Side-chain swaps in a minibinder against a phage dUTP diphosphatase

Target, a dUTP diphosphatase from unclassified Caudoviricetes (possibly one domain of it): MSNELEVKIKYFDKDVNGDPCYPLKKLSKGDWIDLHVVSAAVYRNGNEVNSASLEWCEGGVLDTLEYRFGELIVVKLGVAMKLPDGYEAHIAPRSSTFEKYGLLLTNSMGIIDNSYSGDDDEWLGKFYATRDGKITIGDRLLQFRLQKKMLNVTFTEVNKLEGPNRGGFGSTGR

Starting binder, 79 residues: MKEQIKELKKLLQEIDELKIEINELPGNNDQLRIQVNKTVKELKKEVKEAKSPEELEEIRKELLEVIEEFRELIKELKQ

The site is a group of target strands and loops, mostly between V42 and E71, with K134 alongside. It mixes nonpolar side chains (V49, W56) with acidic (E55, D63, E66, E71) and basic ones (R44, R68), and the binder meets it with its first two helices. All structures and binding changes here are computed, not measured, and reflect a model's judgment of each interface. Every swap is made in the binder and compared with the running best, initially the starting design.

The first variant is R33->Y, in helix 2. The arginine lies against target V49 and R68, hydrogen-bonds to the E66 backbone and forms a salt bridge with E71, despite the like charges of R44 and R68 nearby. Predicted binding is much weaker, and the swap is dropped. The model finds no reliable placement for this binder, so new contacts cannot be read. A rigid, neutral ring probably cannot replace the arginine's reach and charge.

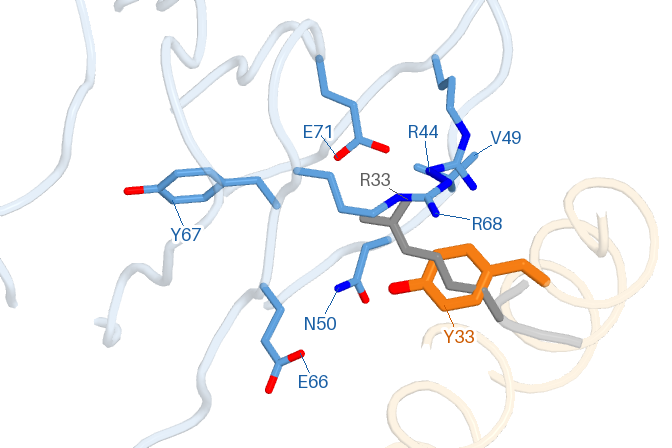
R33->Y near target R44, V49, E66, R68 and E71, with the old side chain gray, the new one orange and target residues blue. The close-ups each come from a single predicted structure, whose polar contacts are dashed; the text follows the consensus of the predictions, so the two can differ.

G27->R changes a loop glycine that has no regular contact with the target. Predicted binding is about the same, and the glycine stays. The arginine finds no lasting partner either.

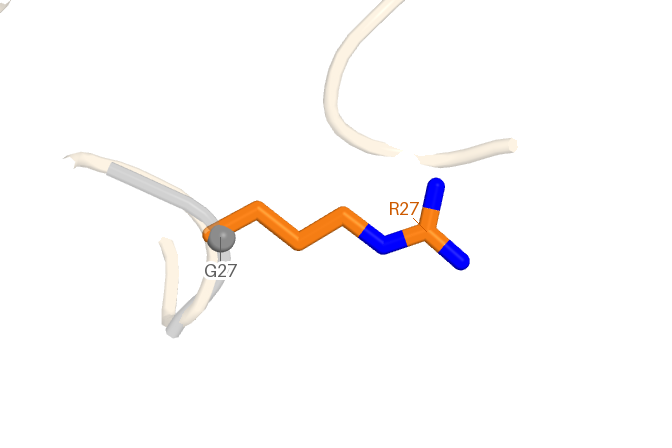
G27->R, with no target residue close enough to be drawn.

L12->I alters a helix 1 leucine that just grazes target W56. The variant is predicted to bind more weakly and is set aside. The isoleucine only brushes V61, and although binder Q13 and K44 gain packing, binder K48 loses its hydrogen bond and salt bridge to target E55. Branching nearer the backbone may shift how the helices sit.

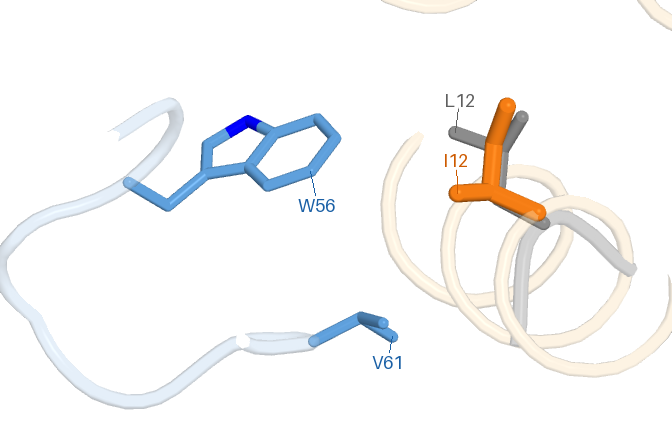
L12->I beside target W56 and V61.

K9->Y replaces a helix 1 lysine resting on target W56. The swap is expected to reduce affinity, so the lysine remains. The tyrosine covers both W56 and V61, and binder K41 gains a salt bridge with target E48, but binder K48 loses its hydrogen bond to the E55 backbone. The ring may fit less easily here than a flexible chain.

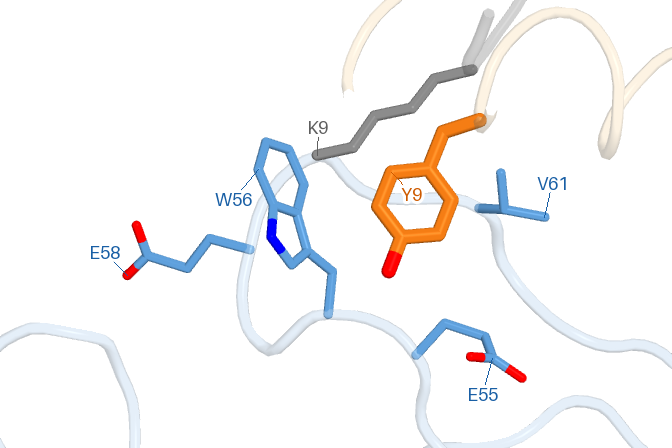
K9->Y with target E55, W56, E58 and V61.

K19->M, also in helix 1, removes an amine that hydrogen-bonds to the backbone of target T64. This is predicted to impair binding severely and is not kept. No dependable bound arrangement emerges. Methionine has similar length but cannot donate that bond, which suggests that the lysine's tip matters.

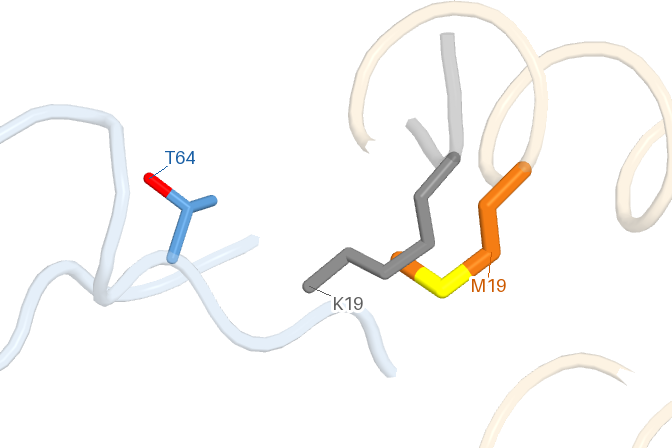
K19->M next to target T64.

I20->V trims a helix 1 side chain that sits against target T64. The variant is predicted to bind more tightly and becomes the running best. Valine keeps the T64 contact, while binder D16 gains a hydrogen bond to T64 and binder K41 a salt bridge with target E48. Losing a methyl group plausibly lets the helix settle more comfortably.

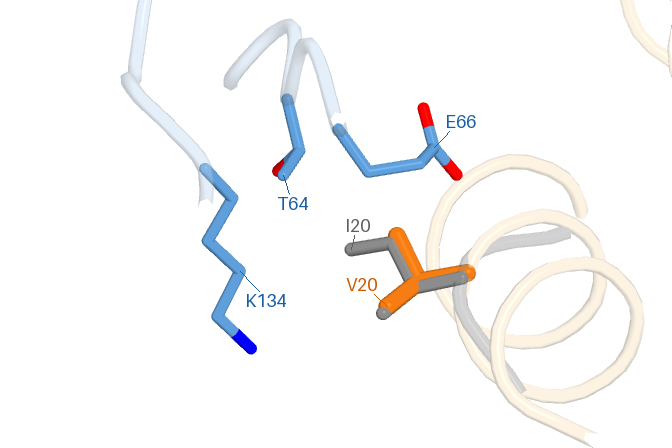
I20->V with target T64, E66 and K134.

V47->I enlarges a helix 2 residue in contact with target W56. It is predicted to strengthen binding and joins V20 in the running best. The isoleucine still lies on W56, perhaps covering the ring more fully, and the wider interface rearranges. Binder K19 now hydrogen-bonds to target N50 and the S51 backbone, and binder I34 reaches N47, while binder K9, L12 and Q13 give up contacts with V61 or L62.

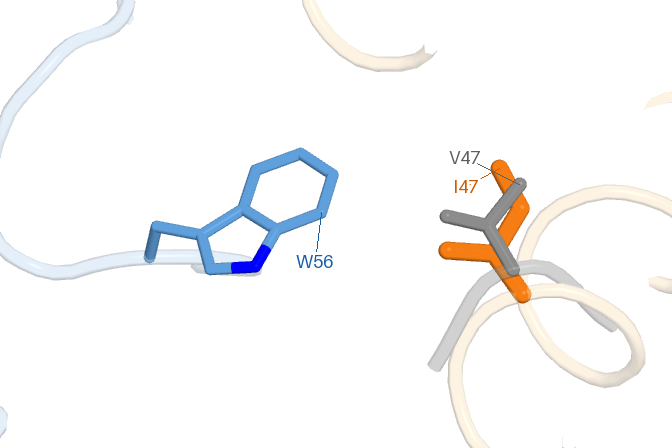
V47->I at target W56, with the old binder laid onto the new pose.

G27->R is now tried in this background, where the loop glycine still has no steady partner. The variant is predicted to bind far more weakly and is discarded. The arginine again makes no lasting contact, but binder K19 leaves target N50 and S51 for the T64 backbone, and binder I34 loses N47. Since the same swap was neutral earlier, the cost seems tied to the rearranged interface, and local contacts do not explain it.

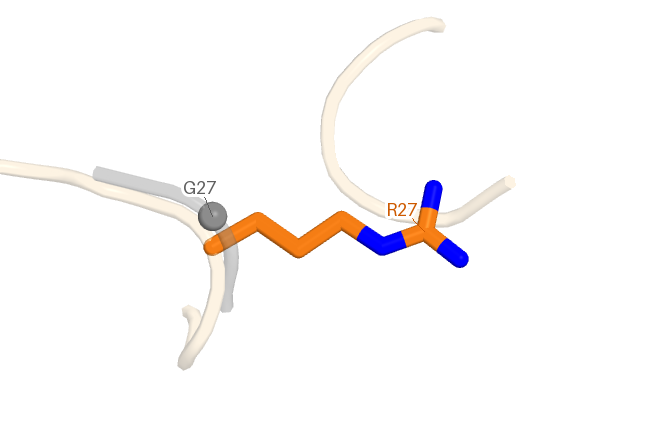
G27->R in the binder carrying V20 and I47, with no target residue near enough to be drawn.

E42->G removes a helix 2 side chain that does not consistently touch the target. Predicted binding is essentially unchanged, and the swap is not retained. Glycine makes no steady contact either, and its usual cost to helix stability is not apparent in this result.

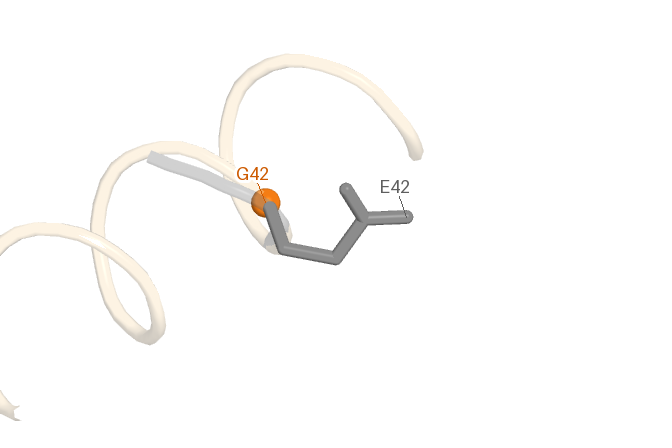
E42->G, with no target residue within drawing range.

I5->V shortens a helix 1 residue at the fringe of target W56. Expected affinity stays about level, so the running best stands. The valine packs against W56 and binder D16 against target D63, but these contacts apparently add little.

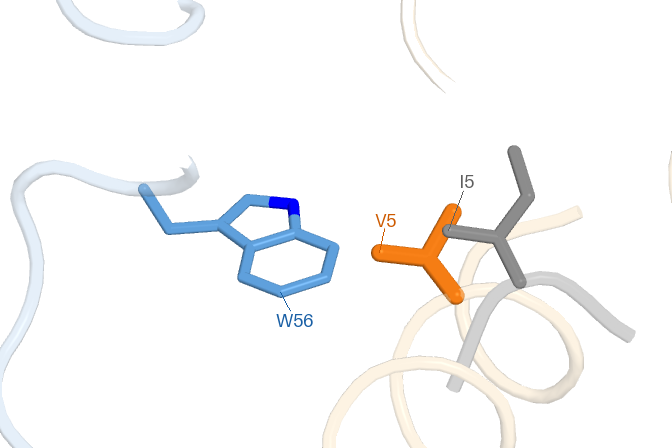
I5->V beside target W56.

E24->R reverses a charge in helix 1, where the glutamate has no steady target contact in the running best. The swap is predicted to leave binding much as it was and is not adopted. The arginine lies against target E66 and forms a salt bridge with it, and the backbones of binder L25 and G27 hydrogen-bond to target R68. Repulsion from nearby target K134 may cancel these gains.

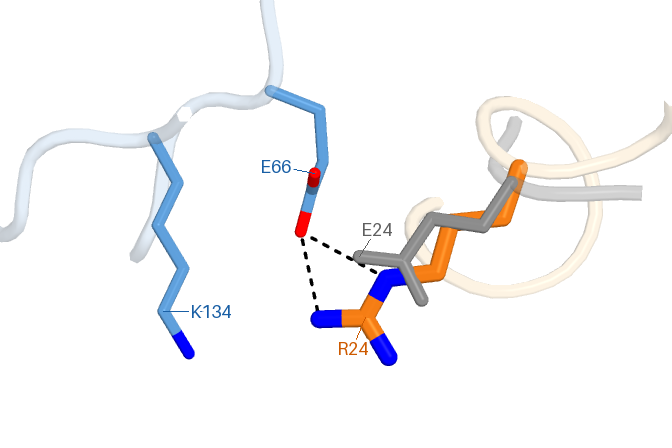
E24->R with target E66 and K134.

E24->T puts a short, branched side chain in place of the same unpaired glutamate. Predicted binding is far weaker, and E24 stays. Threonine scarcely reaches target E66. Binder K9 and L12 regain V61, but binder K19 loses N50 and S51, and I34 loses N47. Because arginine is tolerated, the cause is unlikely to be the missing negative charge and may be threonine's poorer fit to a helix.

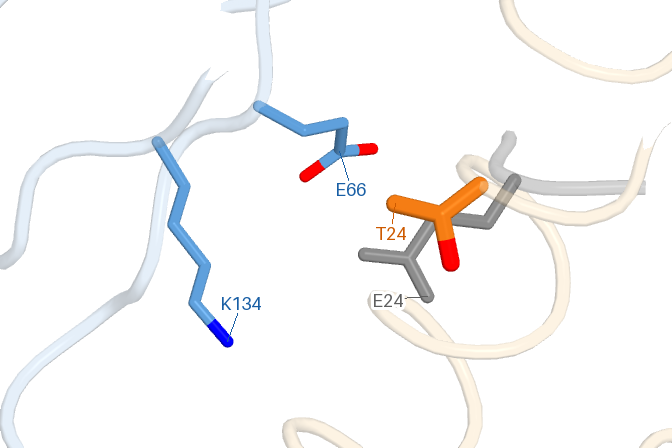
E24->T with target E66 and K134.

K19->R keeps the charge of a lysine now hydrogen-bonded to target N50 and the S51 backbone. It is expected to reduce affinity sharply and is rejected. The arginine turns instead to the T64 backbone and a salt bridge with E66, while binder N37 changes partners and I34 loses target N47. Taken with the methionine result, this suggests that the position needs lysine's compact amine, and that neither length nor charge alone suffices.

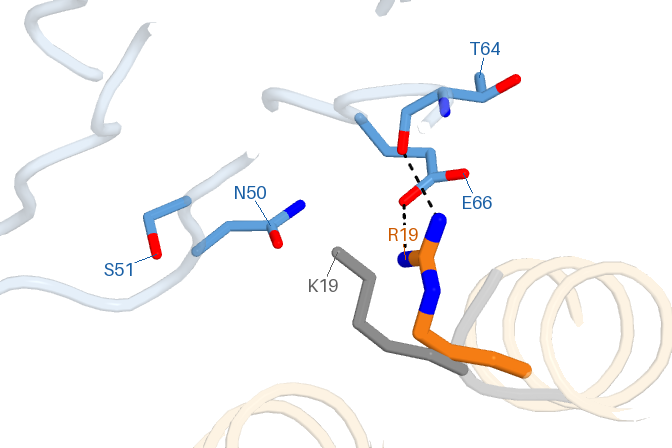
K19->R among target N50, S51, T64 and E66.

R33->K likewise preserves charge, replacing an arginine that contacts target V49 and R68 and pairs with E71. The swap is predicted to weaken binding and is not carried forward. The lysine loses those contacts and is left near the like charge of target R44. Binder N23 also loses its backbone hydrogen bond to R68, and I34 its contact with V49. As with tyrosine, the likely deficit is arginine's long reach and flat, charged end.

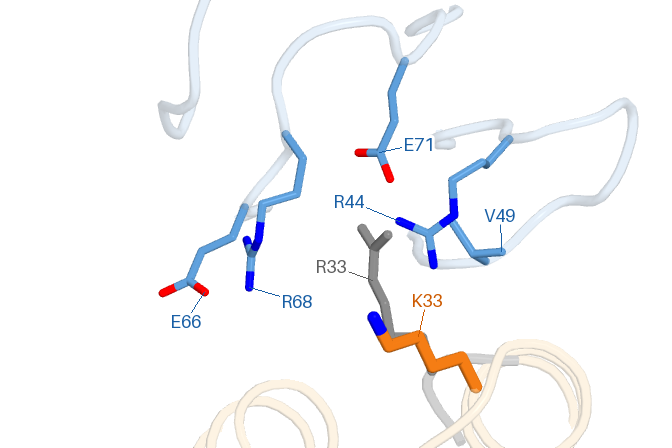
R33->K among target R44, V49, E66, R68 and E71.

D16->L replaces a helix 1 aspartate that sits close to the like charge of target D63. The swap is expected to enhance affinity and enters the running best. Leucine packs against D63, binder K9 and L12 regain V61, and K9 hydrogen-bonds to the target G59 backbone. Relief of repulsion probably lets this stretch of helix approach the loop, although leucine's packing and preference for helices may also contribute.

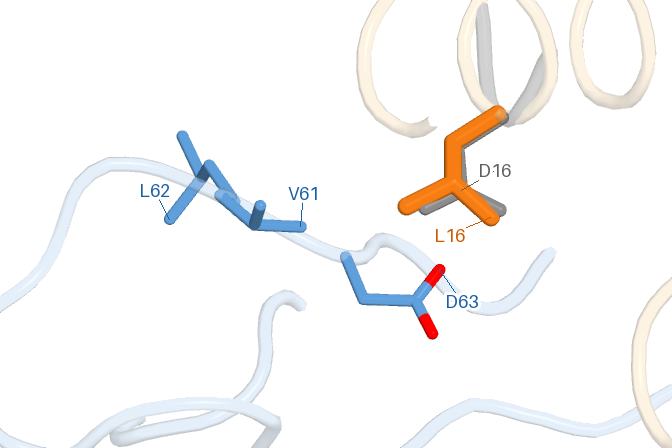
D16->L beside target V61, L62 and D63.

D30->S changes a helix 2 aspartate lying against target R44. Predicted binding hardly differs, and the aspartate is retained. Serine makes only glancing contact with R44 and V49, while binder I5 gains packing on W56. The negative charge here appears dispensable.

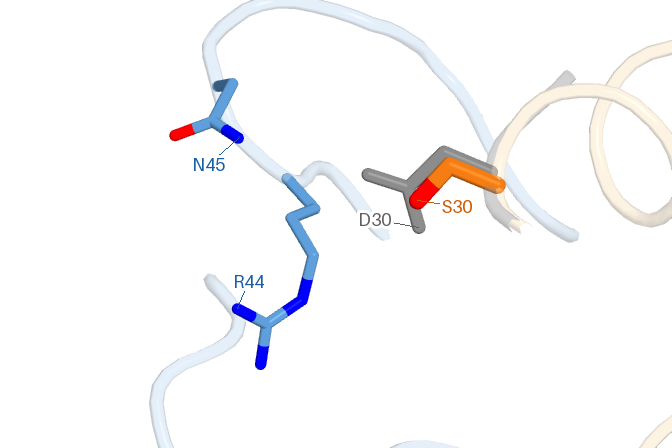
D30->S near target R44 and N45.

The best design overall carries I20->V, V47->I and D16->L, and is predicted to bind much more tightly than the start, through an interface that the model places with confidence.

Final binder: MKEQIKELKKLLQEILELKVEINELPGNNDQLRIQVNKTVKELKKEIKEAKSPEELEEIRKELLEVIEEFRELIKELKQ

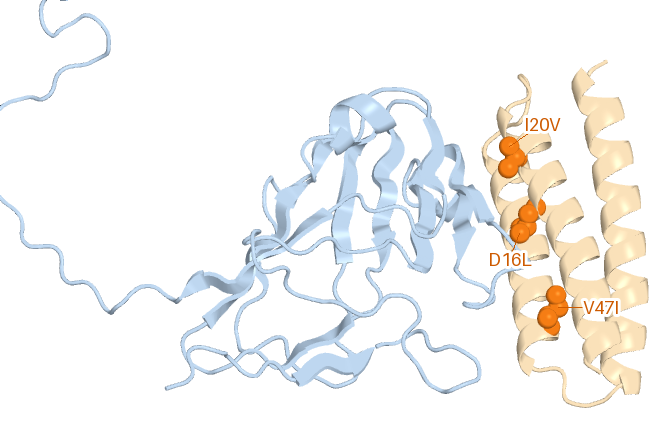
The whole final complex, with the target pale blue, the binder pale orange and side chains that differ from the start as orange spheres.

For this target, the predictions favor nonpolar cover over W56 and V61, supplied by isoleucine at binder position 47, leucine at 12 and the flexible lysine at 9. Opposite target D63, they favor leucine over aspartate at 16, with the smaller valine at 20, which ends up against E66. The most demanding polar positions tested are binder K19, whose amine engages N50, the S51 backbone and D63, and binder R33, which lies on V49 and R68 and pairs with E71. Untested but also part of the modelled interface are binder Q13 on V61 and L62, N23 at E66 and R68, I34 on N47 and V49, N37 along E48 to S51, and K41 and K44 paired with target acids.

The predictions argue against replacing K19 or R33, even with the same charge, and against tyrosine at 9, isoleucine at 12 and threonine at 24. Positions 5, 30 and 42 tolerate the swaps tried, as does 24 with arginine. Glycine at 27 is best kept, since a swap with no steady contact can be neutral in one background and greatly weaken predicted binding in another.